Client: How can an antibody grip a site where charged side chains sit right beside greasy ones? My target is a YheU family protein from Candidatus Tenderia electrophaga, possibly just one domain.

Target: MIVPHTEIAKDTLLALIEEFVTRDGTDYGEHEVSTEQKIQQVMSQLERQEIYIVYSELHETCTLKTKQDLGRE

Starting Fv: VH: EVQLVESGGGLVQPGGSLRLSCAASGYTFTSYAINWVRQAPGKGLEWVGWIMTLSGAATYAADFKRRFTFSLDTSKSTAYLQMNSLRAEDTAVYYCAKEQPLDPDNPTGEGVWGQGTLVTVSS VL: DIQMTQSPSSLSASVGDRVTITCSASQDVRFFLNWYQQKPGKAPKVLIYFANRLQSGVPSRFSGSGSGTDFTLTISSLQPEDFATYYCQQDLKAPYTFGQGTKVEIK

The predicted pose of the binder on its target:
């Protein structure tokens, strides 16, 4: 289930983004990009609808997926 | 072009009720939350709460949870603040404000405030 | 709740002075710190958001700096229209609390 980022409390949203960029490797190949820069990139991508928050009721977790990944998975 | 206009303020007795309106224009109403902020005469700014304009989910500052209720009419791009059991200390100018974009480099809809509406709670 | 403390509470300054106002948060708010200007009888006006981003139409003599818990608003050369009350606000974690305000007055 896609959750609009505008419907998530900002501190919760940022915690989710931070976990994603530090663990899931959303910006592979950018070894000189700081964690804060990666978080800002994800914030920009969310606003441009290039990436989405997906909630799994089965696993009770949220993930970030690209628009392309939503069509494949 | 982005505008917020508050209305519905006025004089009310202690224990009374009043409903404020916040009419929004110039942007997609359901894309940004509406914040409510008040300012008592000669005092600072106090956050009352916010409402998510797509779902209607609301968060209130602790002092207001039982007496204030937010609601929406999305067909009119309007948010409402219902105030009940009003007290003299609720006398304030009440503002609504559009949520800022998540991306700090997005120029659309940077923090826009209405002009405010005065609520006076007095005998 | 995150407490926001401004310093000073008031100051007197002359046109042309460099003015600095500080804001301290009781918890880390990252860059989610806004600065507002308010003149008597008017709504607050956004000056700075995201700690250091200038709102459209705000003169470049205004600047913001800091992150985490310590933030500064600077007016490089005070103008007659800058005599007002200034507020900081964190908007990371609800309740989105404000500082108590800093009144900038004519000397």
């Amino acid at each position: 289930m896609i959750v609009p980022h505008t419907e998530i409390a900002k501190d919760t949203l940022l915690a989710l983004i931070e976990e994603f960029v530090t663990r899931d490797g959303t910006d592979y190949g950018e070894h000189e990009v700081s964690t804060e820069q990666k978080i800002q990139q994800v914030m920009s991508q969310l606003e441009r609808q290039e990436i989405y928050i997906v909630y799994s009721e089965l696993h009770e977790t949220c993930t970030l997926k690209t628009k392309q990944d939503l069509g494949r998975e | 072009e982005v505008q917020l206009v508050e209305s519905g303020g006025g004089l009310v007795q202690p224990g009374g009720s009043l409903r404020l309106s916040c009419a929004a224009s110039g942007y997609t109403f359901t894309s940004y939350a509406i914040n409510w902020v008040r300012q008592a005469p000669g005092k600072g700014l106090e956050w009352v709460g916010w409402i998510m304009t797509l779902s209607g989910a609301a968060t209130y500052a602790a002092d207001f949870k039982r007496r204030f209720t937010f609601s929406l009419d999305t067909s009119k791009s309007t948010a409402y603040l219902q105030m009940n059991s009003l007290r003299a200390e609720d006398t304030a100018v009440y503002y609504c404000a559009k949520e800022q974009p998540l991306d700090p480099d997005n120029p659309t809809g940077e923090g826009v405030w209405g002009q405010g509406t005065l609520v006076t709670v007095s005998s | 709740d995150i407490q926001m403390t401004q310093s000073p509470s008031s100051l007197s300054a002359s046109v042309g002075d460099r003015v600095t106002i500080t804001c301290s948060a009781s918890q880390d708010v990252r860059f989610f710190l806004n600065w507002y200007q308010q003149k008597p009888g008017k709504a607050p006006k956004v000056l700075i958001y995201f700690a250091n981003r200038l709102q459209s139409g705000v003169p470049s003599r205004f600047s913001g700096s800091g992150s985490g818990t310590d933030f500064t608003l600077t007016i490089s050369s005070l103008q007659p229209e800058d005599f007002a009350t200034y507020y900081c606000q964190q908007d990371l974690k609800a309740p989105y609390t404000f500082g108590q305000g800093t009144k900038v007055e004519i000397k």

Consultant: It has to cover the greasy groups without stranding charges away from water. The structures and binding effects here are computed, not measured, and may be mistaken. Numbering is sequential along each chain. Binder residues are marked VH or VL, and each mutant is compared with the incumbent, the best design so far.

Client: VH Met52 lies against target Glu7 and Ile8, VH Ser55 and Asn106 hydrogen-bond to target Glu7 and Glu47 respectively, and VL Lys93 grazes target Asp11. Does VH Met52Leu/Ser55Asn/Asn106Asp with VL Lys93Arg disrupt association?

Consultant: Yes, association is predicted to suffer, and no reliable pose emerges. VH Asp106 might repel target Glu47, but the blame can't be assigned.

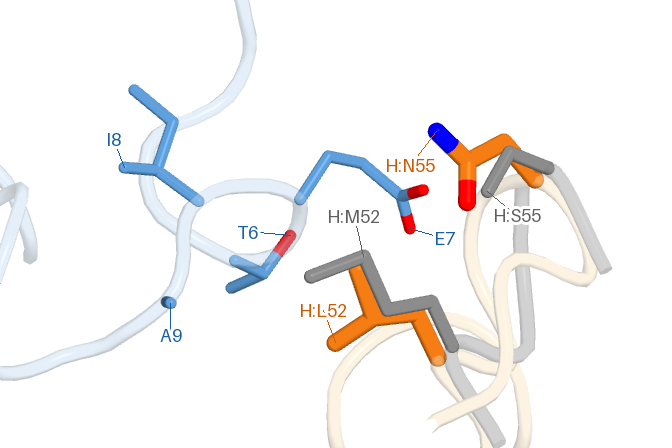
VH Met52Leu/Ser55Asn laid onto the earlier pose near target Glu7 and Ile8, with old side chains gray, new ones orange and target residues blue. These views use one predicted model apiece and draw its polar contacts as dashes; the discussion ignores those that don't recur across predictions.

Client: VL Leu92, in CDR-L3, rests on target Asp11, and their backbones hydrogen-bond. Should I expect Leu92Arg to leave binding intact or change it?

Consultant: Expect a change for the worse. The placement becomes uncertain. Arginine could pair with Asp11, but may sit poorly so near target Lys10.

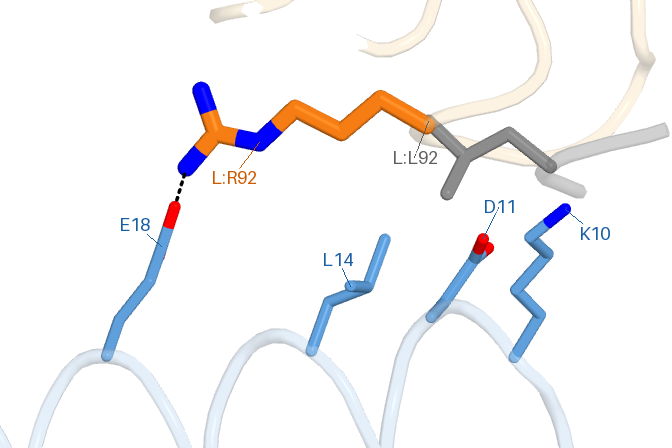
VL Leu92Arg with target Lys10, Asp11, Leu14 and Glu18.

Client: VH Leu102, in CDR-H3, nestles among target His5, Leu13, Met43 and Leu46, its backbone bonding to Glu47. Is binding gained or reduced with Leu102His?

Consultant: Reduced, by prediction, with no convincing pose. A polar ring probably suits this largely hydrophobic patch less than leucine does.

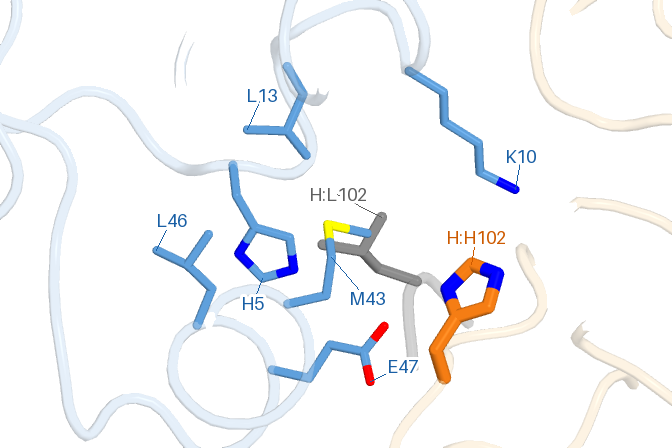
VH Leu102His with target His5, Leu13, Met43 and Leu46.

Client: VH Asp103 hydrogen-bonds to target Ser44 and Glu47. VH Pro101 skims target Glu47, VL Phe50 skims target Met43, and VL Leu92 holds target Asp11. Would you keep or drop VH Pro101Ile/Asp103Tyr with VL Phe50Gln/Leu92Asp?

Consultant: Drop it; predicted binding suffers. Without a dependable pose, I can't separate the changes.

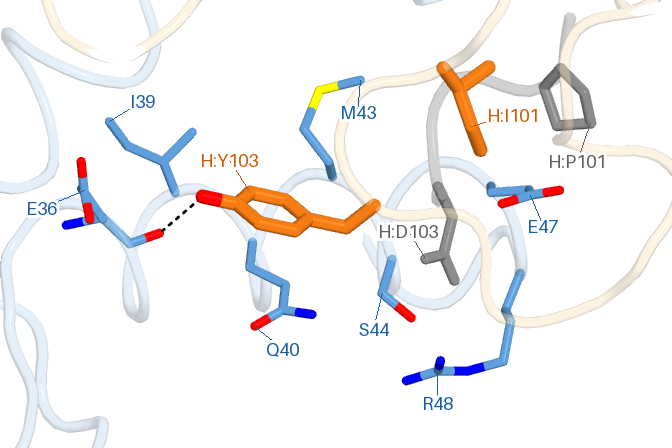
VH Pro101Ile/Asp103Tyr near target Met43, Ser44 and Glu47.

Client: VL Arg30, in CDR-L1, forms salt bridges with target Glu18 and Glu36. Briefly: Arg30Tyr and binding?

Consultant: Predicted to improve it, so this becomes the incumbent. The tyrosine lies against target Leu14 and Glu18 and hydrogen-bonds to Glu18, while VL Phe31 picks up target Ile39. Covering hydrophobic surface while keeping a polar bond probably outweighs salt bridges, which compete with water.

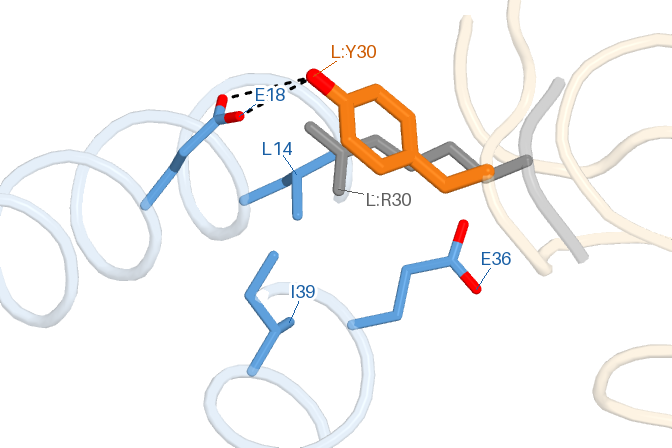
VL Arg30Tyr with target Leu14, Glu18, Glu36 and Ile39.

Client: VH Pro101 only brushes target Glu47. Compared with the incumbent, does Pro101Ser improve binding?

Consultant: No, predicted binding declines sharply, and the pose is unresolved. So faint a contact doesn't explain that. Proline may brace the loop that presents VH Leu102.

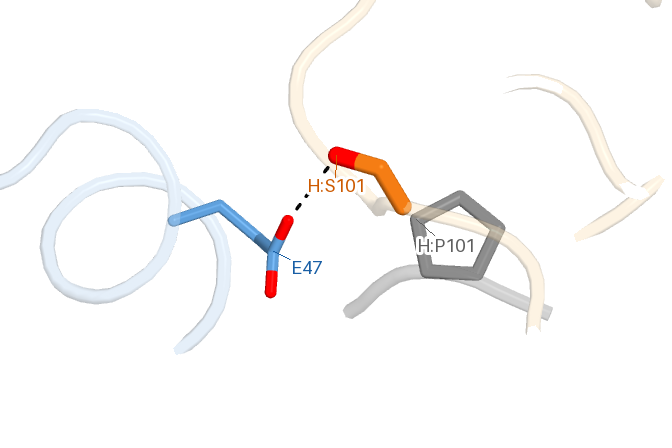
VH Pro101Ser beside target Glu47.

Client: VH Leu102 fills its hydrophobic patch and VH Pro104 grazes target Ser44. VL Phe31 covers target Glu36, Ile39, Gln40 and Met43, and VL Phe32 covers target Lys10, Leu14 and Met43. Does VH Leu102Val/Pro104Ser with VL Phe31Ile/Phe32Tyr disrupt association?

Consultant: Yes, severely in the prediction, leaving no trustworthy pose. Smaller side chains may leave gaps and losing proline may loosen the loop, but no cause is isolated.

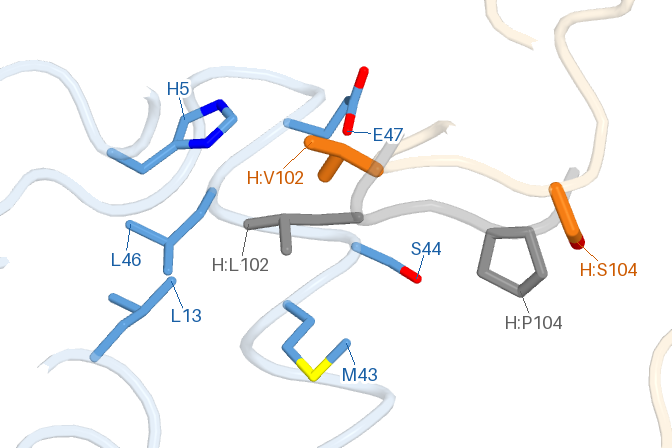
VH Leu102Val/Pro104Ser laid onto the earlier pose near target Leu13, Met43, Ser44 and Leu46.

Client: VL Tyr96 hardly reaches target Lys10. Should I expect Tyr96Glu to leave binding intact or change it?

Consultant: Expect it to stay intact; the incumbent stands. The glutamate finds no stable partner on the target, so a nearby opposite charge apparently isn't enough.

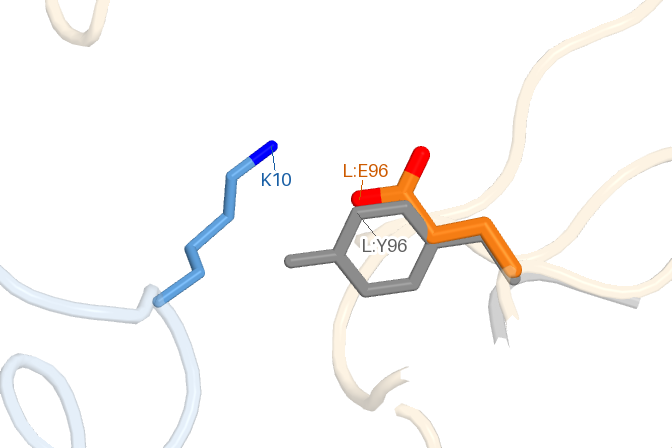
VL Tyr96Glu beside target Lys10.

Client: VH Leu54, in CDR-H2, leans on target Glu7 and bonds to it through the backbone. Is binding gained or reduced with Leu54Asn?

Consultant: Reduced, as modelled. Asparagine scarcely meets Glu7, VH Trp50 loses target Ala9, and VH Leu102 loses target Leu46. Leucine's packing may help seat the wider interface.

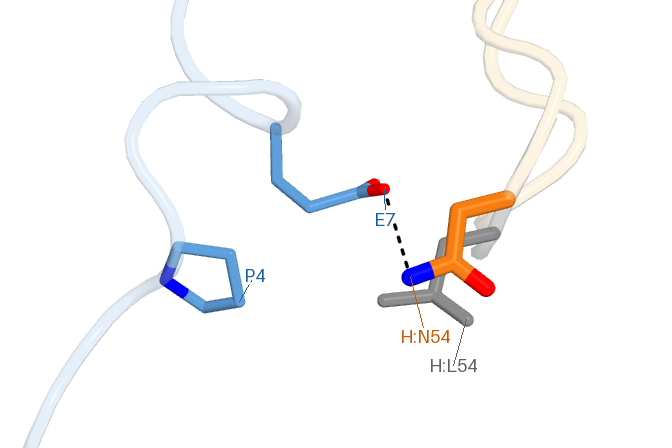
VH Leu54Asn with target Pro4 and Glu7.

Client: VL Tyr30 contacts target Leu14 and Glu18, while VH Ile34, Gly109 and Glu110 have no lasting target contact. Would you keep or drop VH Ile34Met/Gly109Ser/Glu110Gly with VL Tyr30Arg?

Consultant: Drop it; computed binding suffers. Arginine regains its salt bridges and VH Pro104 meets target Gln40, but VL Phe31 loses target Ile39, VH Trp50 loses target Ala9, and VH Asp103 loses a salt bridge to target Arg48. I suspect the reversion, though the VH changes could act indirectly.

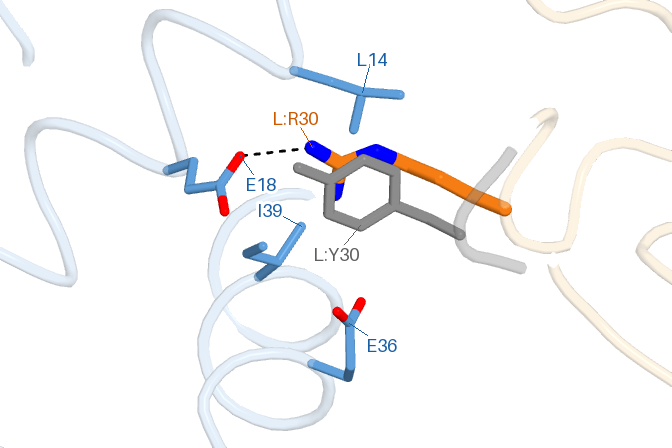
VL Tyr30Arg with target Leu14, Glu18, Glu36 and Ile39.

Client: In the incumbent, VL Leu92 touches target Leu14 as well as Asp11. Briefly: Leu92Tyr and binding?

Consultant: Predicted to impair it. Tyrosine keeps those contacts, and VH Leu54 gains target Pro4, but VL Tyr30 lets go of target Glu18. As arginine also fares worse here, the spot may be too tight for larger side chains.

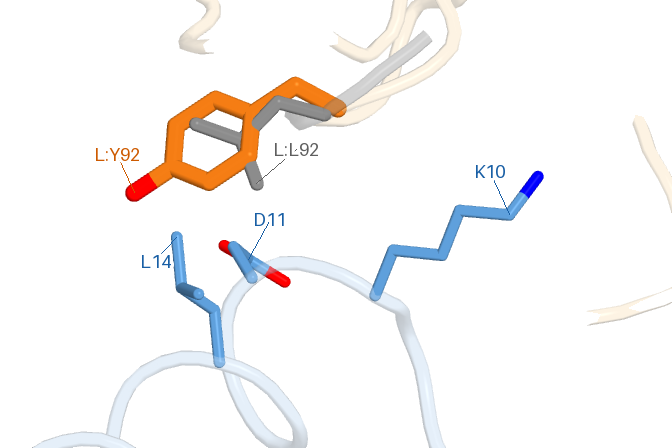
VL Leu92Tyr with target Lys10, Asp11 and Leu14.

Client: VH Asp103 bonds to target Ser44, Glu47 and Arg48. Does Asp103Leu improve binding over the incumbent?

Consultant: No, predicted binding declines. Leucine merely rests on Ser44. VL Phe50 gains target Gln40, but VH Asn106 loses target Glu47, and VL Phe31 loses target Ile39 and Met43. Aspartate probably anchors a polar network that leucine cannot join.

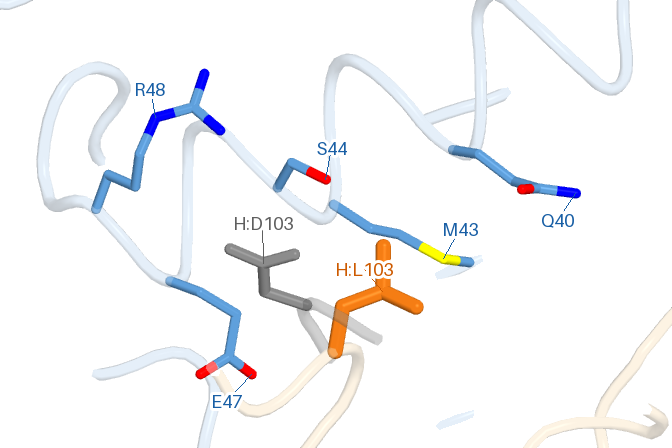
VH Asp103Leu with target Ser44, Glu47 and Arg48.

Client: VH Ala33, in CDR-H1, makes no consistent target contact. Does Ala33Pro disrupt association?

Consultant: No, association is predicted to be promoted, making this the incumbent. Proline just grazes target Thr6, while VH Glu99 gains a salt bridge to target Lys10. The benefit may be indirect, with a stiffer backbone positioning its neighbours.

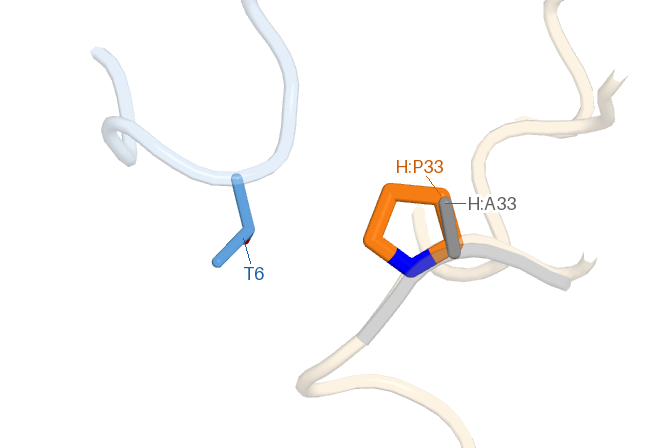
VH Ala33Pro beside target Thr6.

Client: VH Ser55 bonds to target Glu7, and VL Tyr30 to target Glu18. VL Phe50 lies on target Met43, and VL Leu92 on target Asp11 and Leu14. Should I expect VH Ser55Lys with VL Tyr30Phe/Phe50Ile/Leu92Ile to leave binding intact or change it?

Consultant: Expect a large change for the worse, with no credible pose. The hydroxyls that can bond to those glutamates disappear, but the altered packing could matter as much.

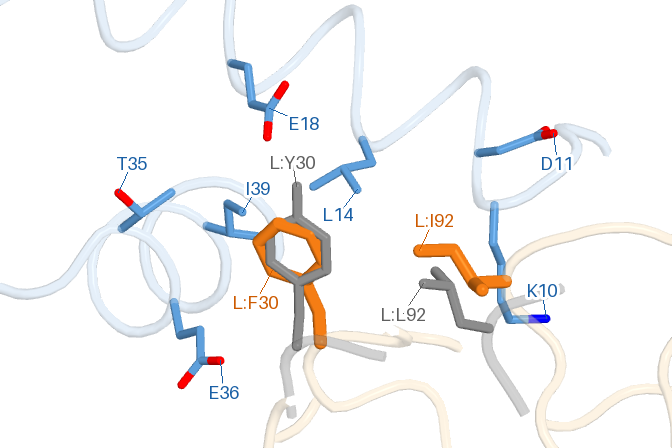
VL Tyr30Phe/Leu92Ile near target Asp11, Leu14 and Glu18.

Client: VH Met52 contacts target Glu7 and Ile8, while VH Ala58, Thr108 and Glu110 stay clear of the target. Is binding gained or reduced with VH Met52Phe/Ala58Pro/Thr108Asp/Glu110Gly?

Consultant: Gained, by prediction, and all these changes pass into the new incumbent. Phenylalanine spans target Thr6, Glu7 and Ile8, and VH Thr53 adds a backbone hydrogen bond to Glu7. The broad ring may suit this loop, but the other changes, though still out of contact, could share the credit.

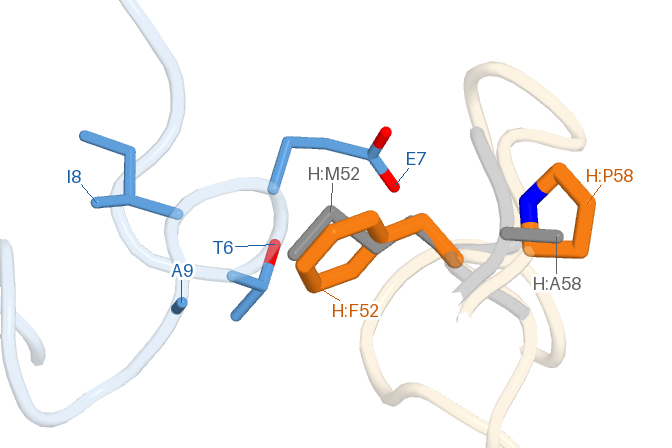
VH Met52Phe/Ala58Pro near target Thr6, Glu7, Ile8 and Ala9.

Client: VH Glu99 pairs with target Lys10. Would you keep or drop Glu99Asp?

Consultant: Either way; predicted binding hardly shifts, so the incumbent stays. The shorter acid retains the salt bridge, suggesting some latitude in length. VH Asp103 also sits close to the like-charged target Glu47, without evident net cost.

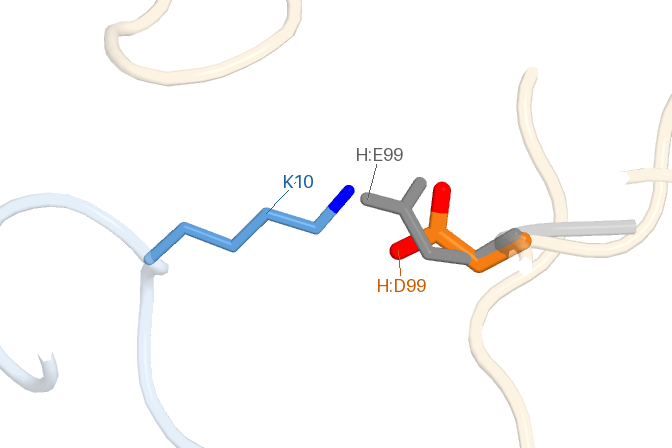
VH Glu99Asp beside target Lys10.

Client: VL Tyr30 now touches target Ile39 as well as Leu14 and Glu18. Briefly: Tyr30Arg alone and binding?

Consultant: Predicted to impair it. The salt bridges to target Glu18 and Glu36 return, and VH Leu102 packs against target Glu47. However, VL Phe31 loses target Gln40, and both it and VL Phe32 lose target Met43. Tyrosine seems to help seat its aromatic neighbours.

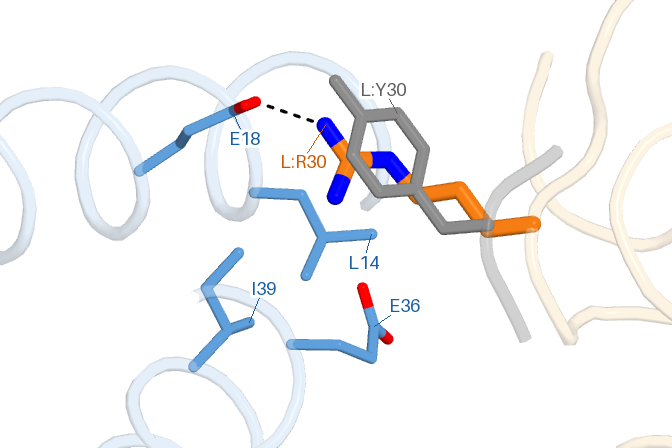
VL Tyr30Arg with target Leu14, Glu18, Glu36 and Ile39.

Client: VH Phe52 covers the target's Thr6 to Ile8, VH Leu102 its hydrophobic patch, VH Asp103 its Ser44 and Glu47, and VL Leu92 its Asp11 and Leu14. Does VH Phe52Asn/Leu102Met/Asp103Arg with VL Leu92Asp improve binding over the incumbent?

Consultant: No, predicted binding declines steeply, and no pose can be trusted. Lost packing and like charges, VH Arg103 near target Arg48 and VL Asp92 near target Asp11, are plausible but unseparated causes.

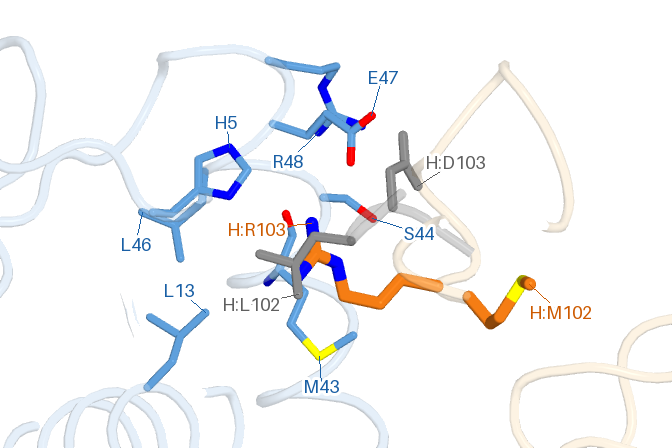
VH Leu102Met/Asp103Arg laid onto the earlier pose near target Met43, Leu46, Glu47 and Arg48.

Client: Which design is best overall?

Consultant: The one carrying VL Arg30Tyr and VH Ala33Pro/Met52Phe/Ala58Pro/Thr108Asp/Glu110Gly. It is predicted to bind far better than the start, though its modelled interface is only moderately certain.

Final Fv: VH: EVQLVESGGGLVQPGGSLRLSCAASGYTFTSYPINWVRQAPGKGLEWVGWIFTLSGAPTYAADFKRRFTFSLDTSKSTAYLQMNSLRAEDTAVYYCAKEQPLDPDNPDGGGVWGQGTLVTVSS VL: DIQMTQSPSSLSASVGDRVTITCSASQDVYFFLNWYQQKPGKAPKVLIYFANRLQSGVPSRFSGSGSGTDFTLTISSLQPEDFATYYCQQDLKAPYTFGQGTKVEIK

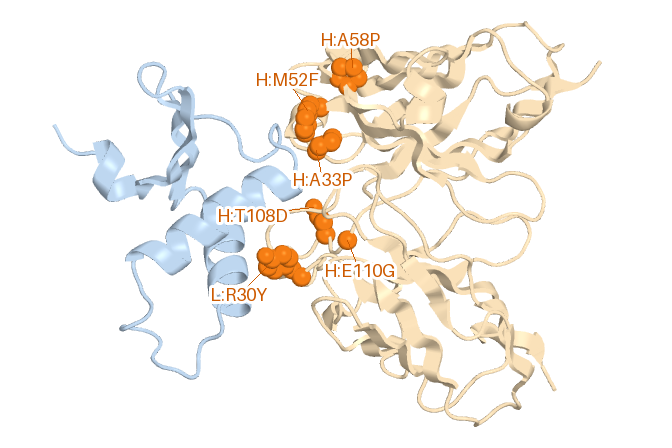
The final complex, with the target pale blue, the binder pale orange and side chains that differ from the start as orange spheres.

Client: What does this target want from a binder?

Consultant: The predictions favor hydrophobic coverage edged with well-placed polar bonds. VH Leu102 fills the patch around target Leu13, Met43 and Leu46. VL Tyr30, Phe31 and Phe32 together cover target Leu14, Ile39 and Met43, with the tyrosine also bonding to Glu18. Leucine is the preferred fit at VL 92, beside target Asp11.

Along the target's Thr6 to Ile8 loop, the favored design packs with VH Phe52 and Leu54 and hydrogen-bonds through VH Ser55 and the CDR-H2 backbone, although Phe52 is never tested alone. Target Lys10 pairs with VL Asp91 and either acid at VH 99. VH Asp103 and Asn106 supply polar partners around target Ser44 and Glu47. Prolines at VH 33 and 101 are favored too, probably for loop shape.

The predictions argue against polar replacements for VH Leu54, Pro101 or Leu102, a greasy replacement for VH Asp103, extra bulk at VL 92, and trading the tyrosine at VL 30 for arginine's salt bridges.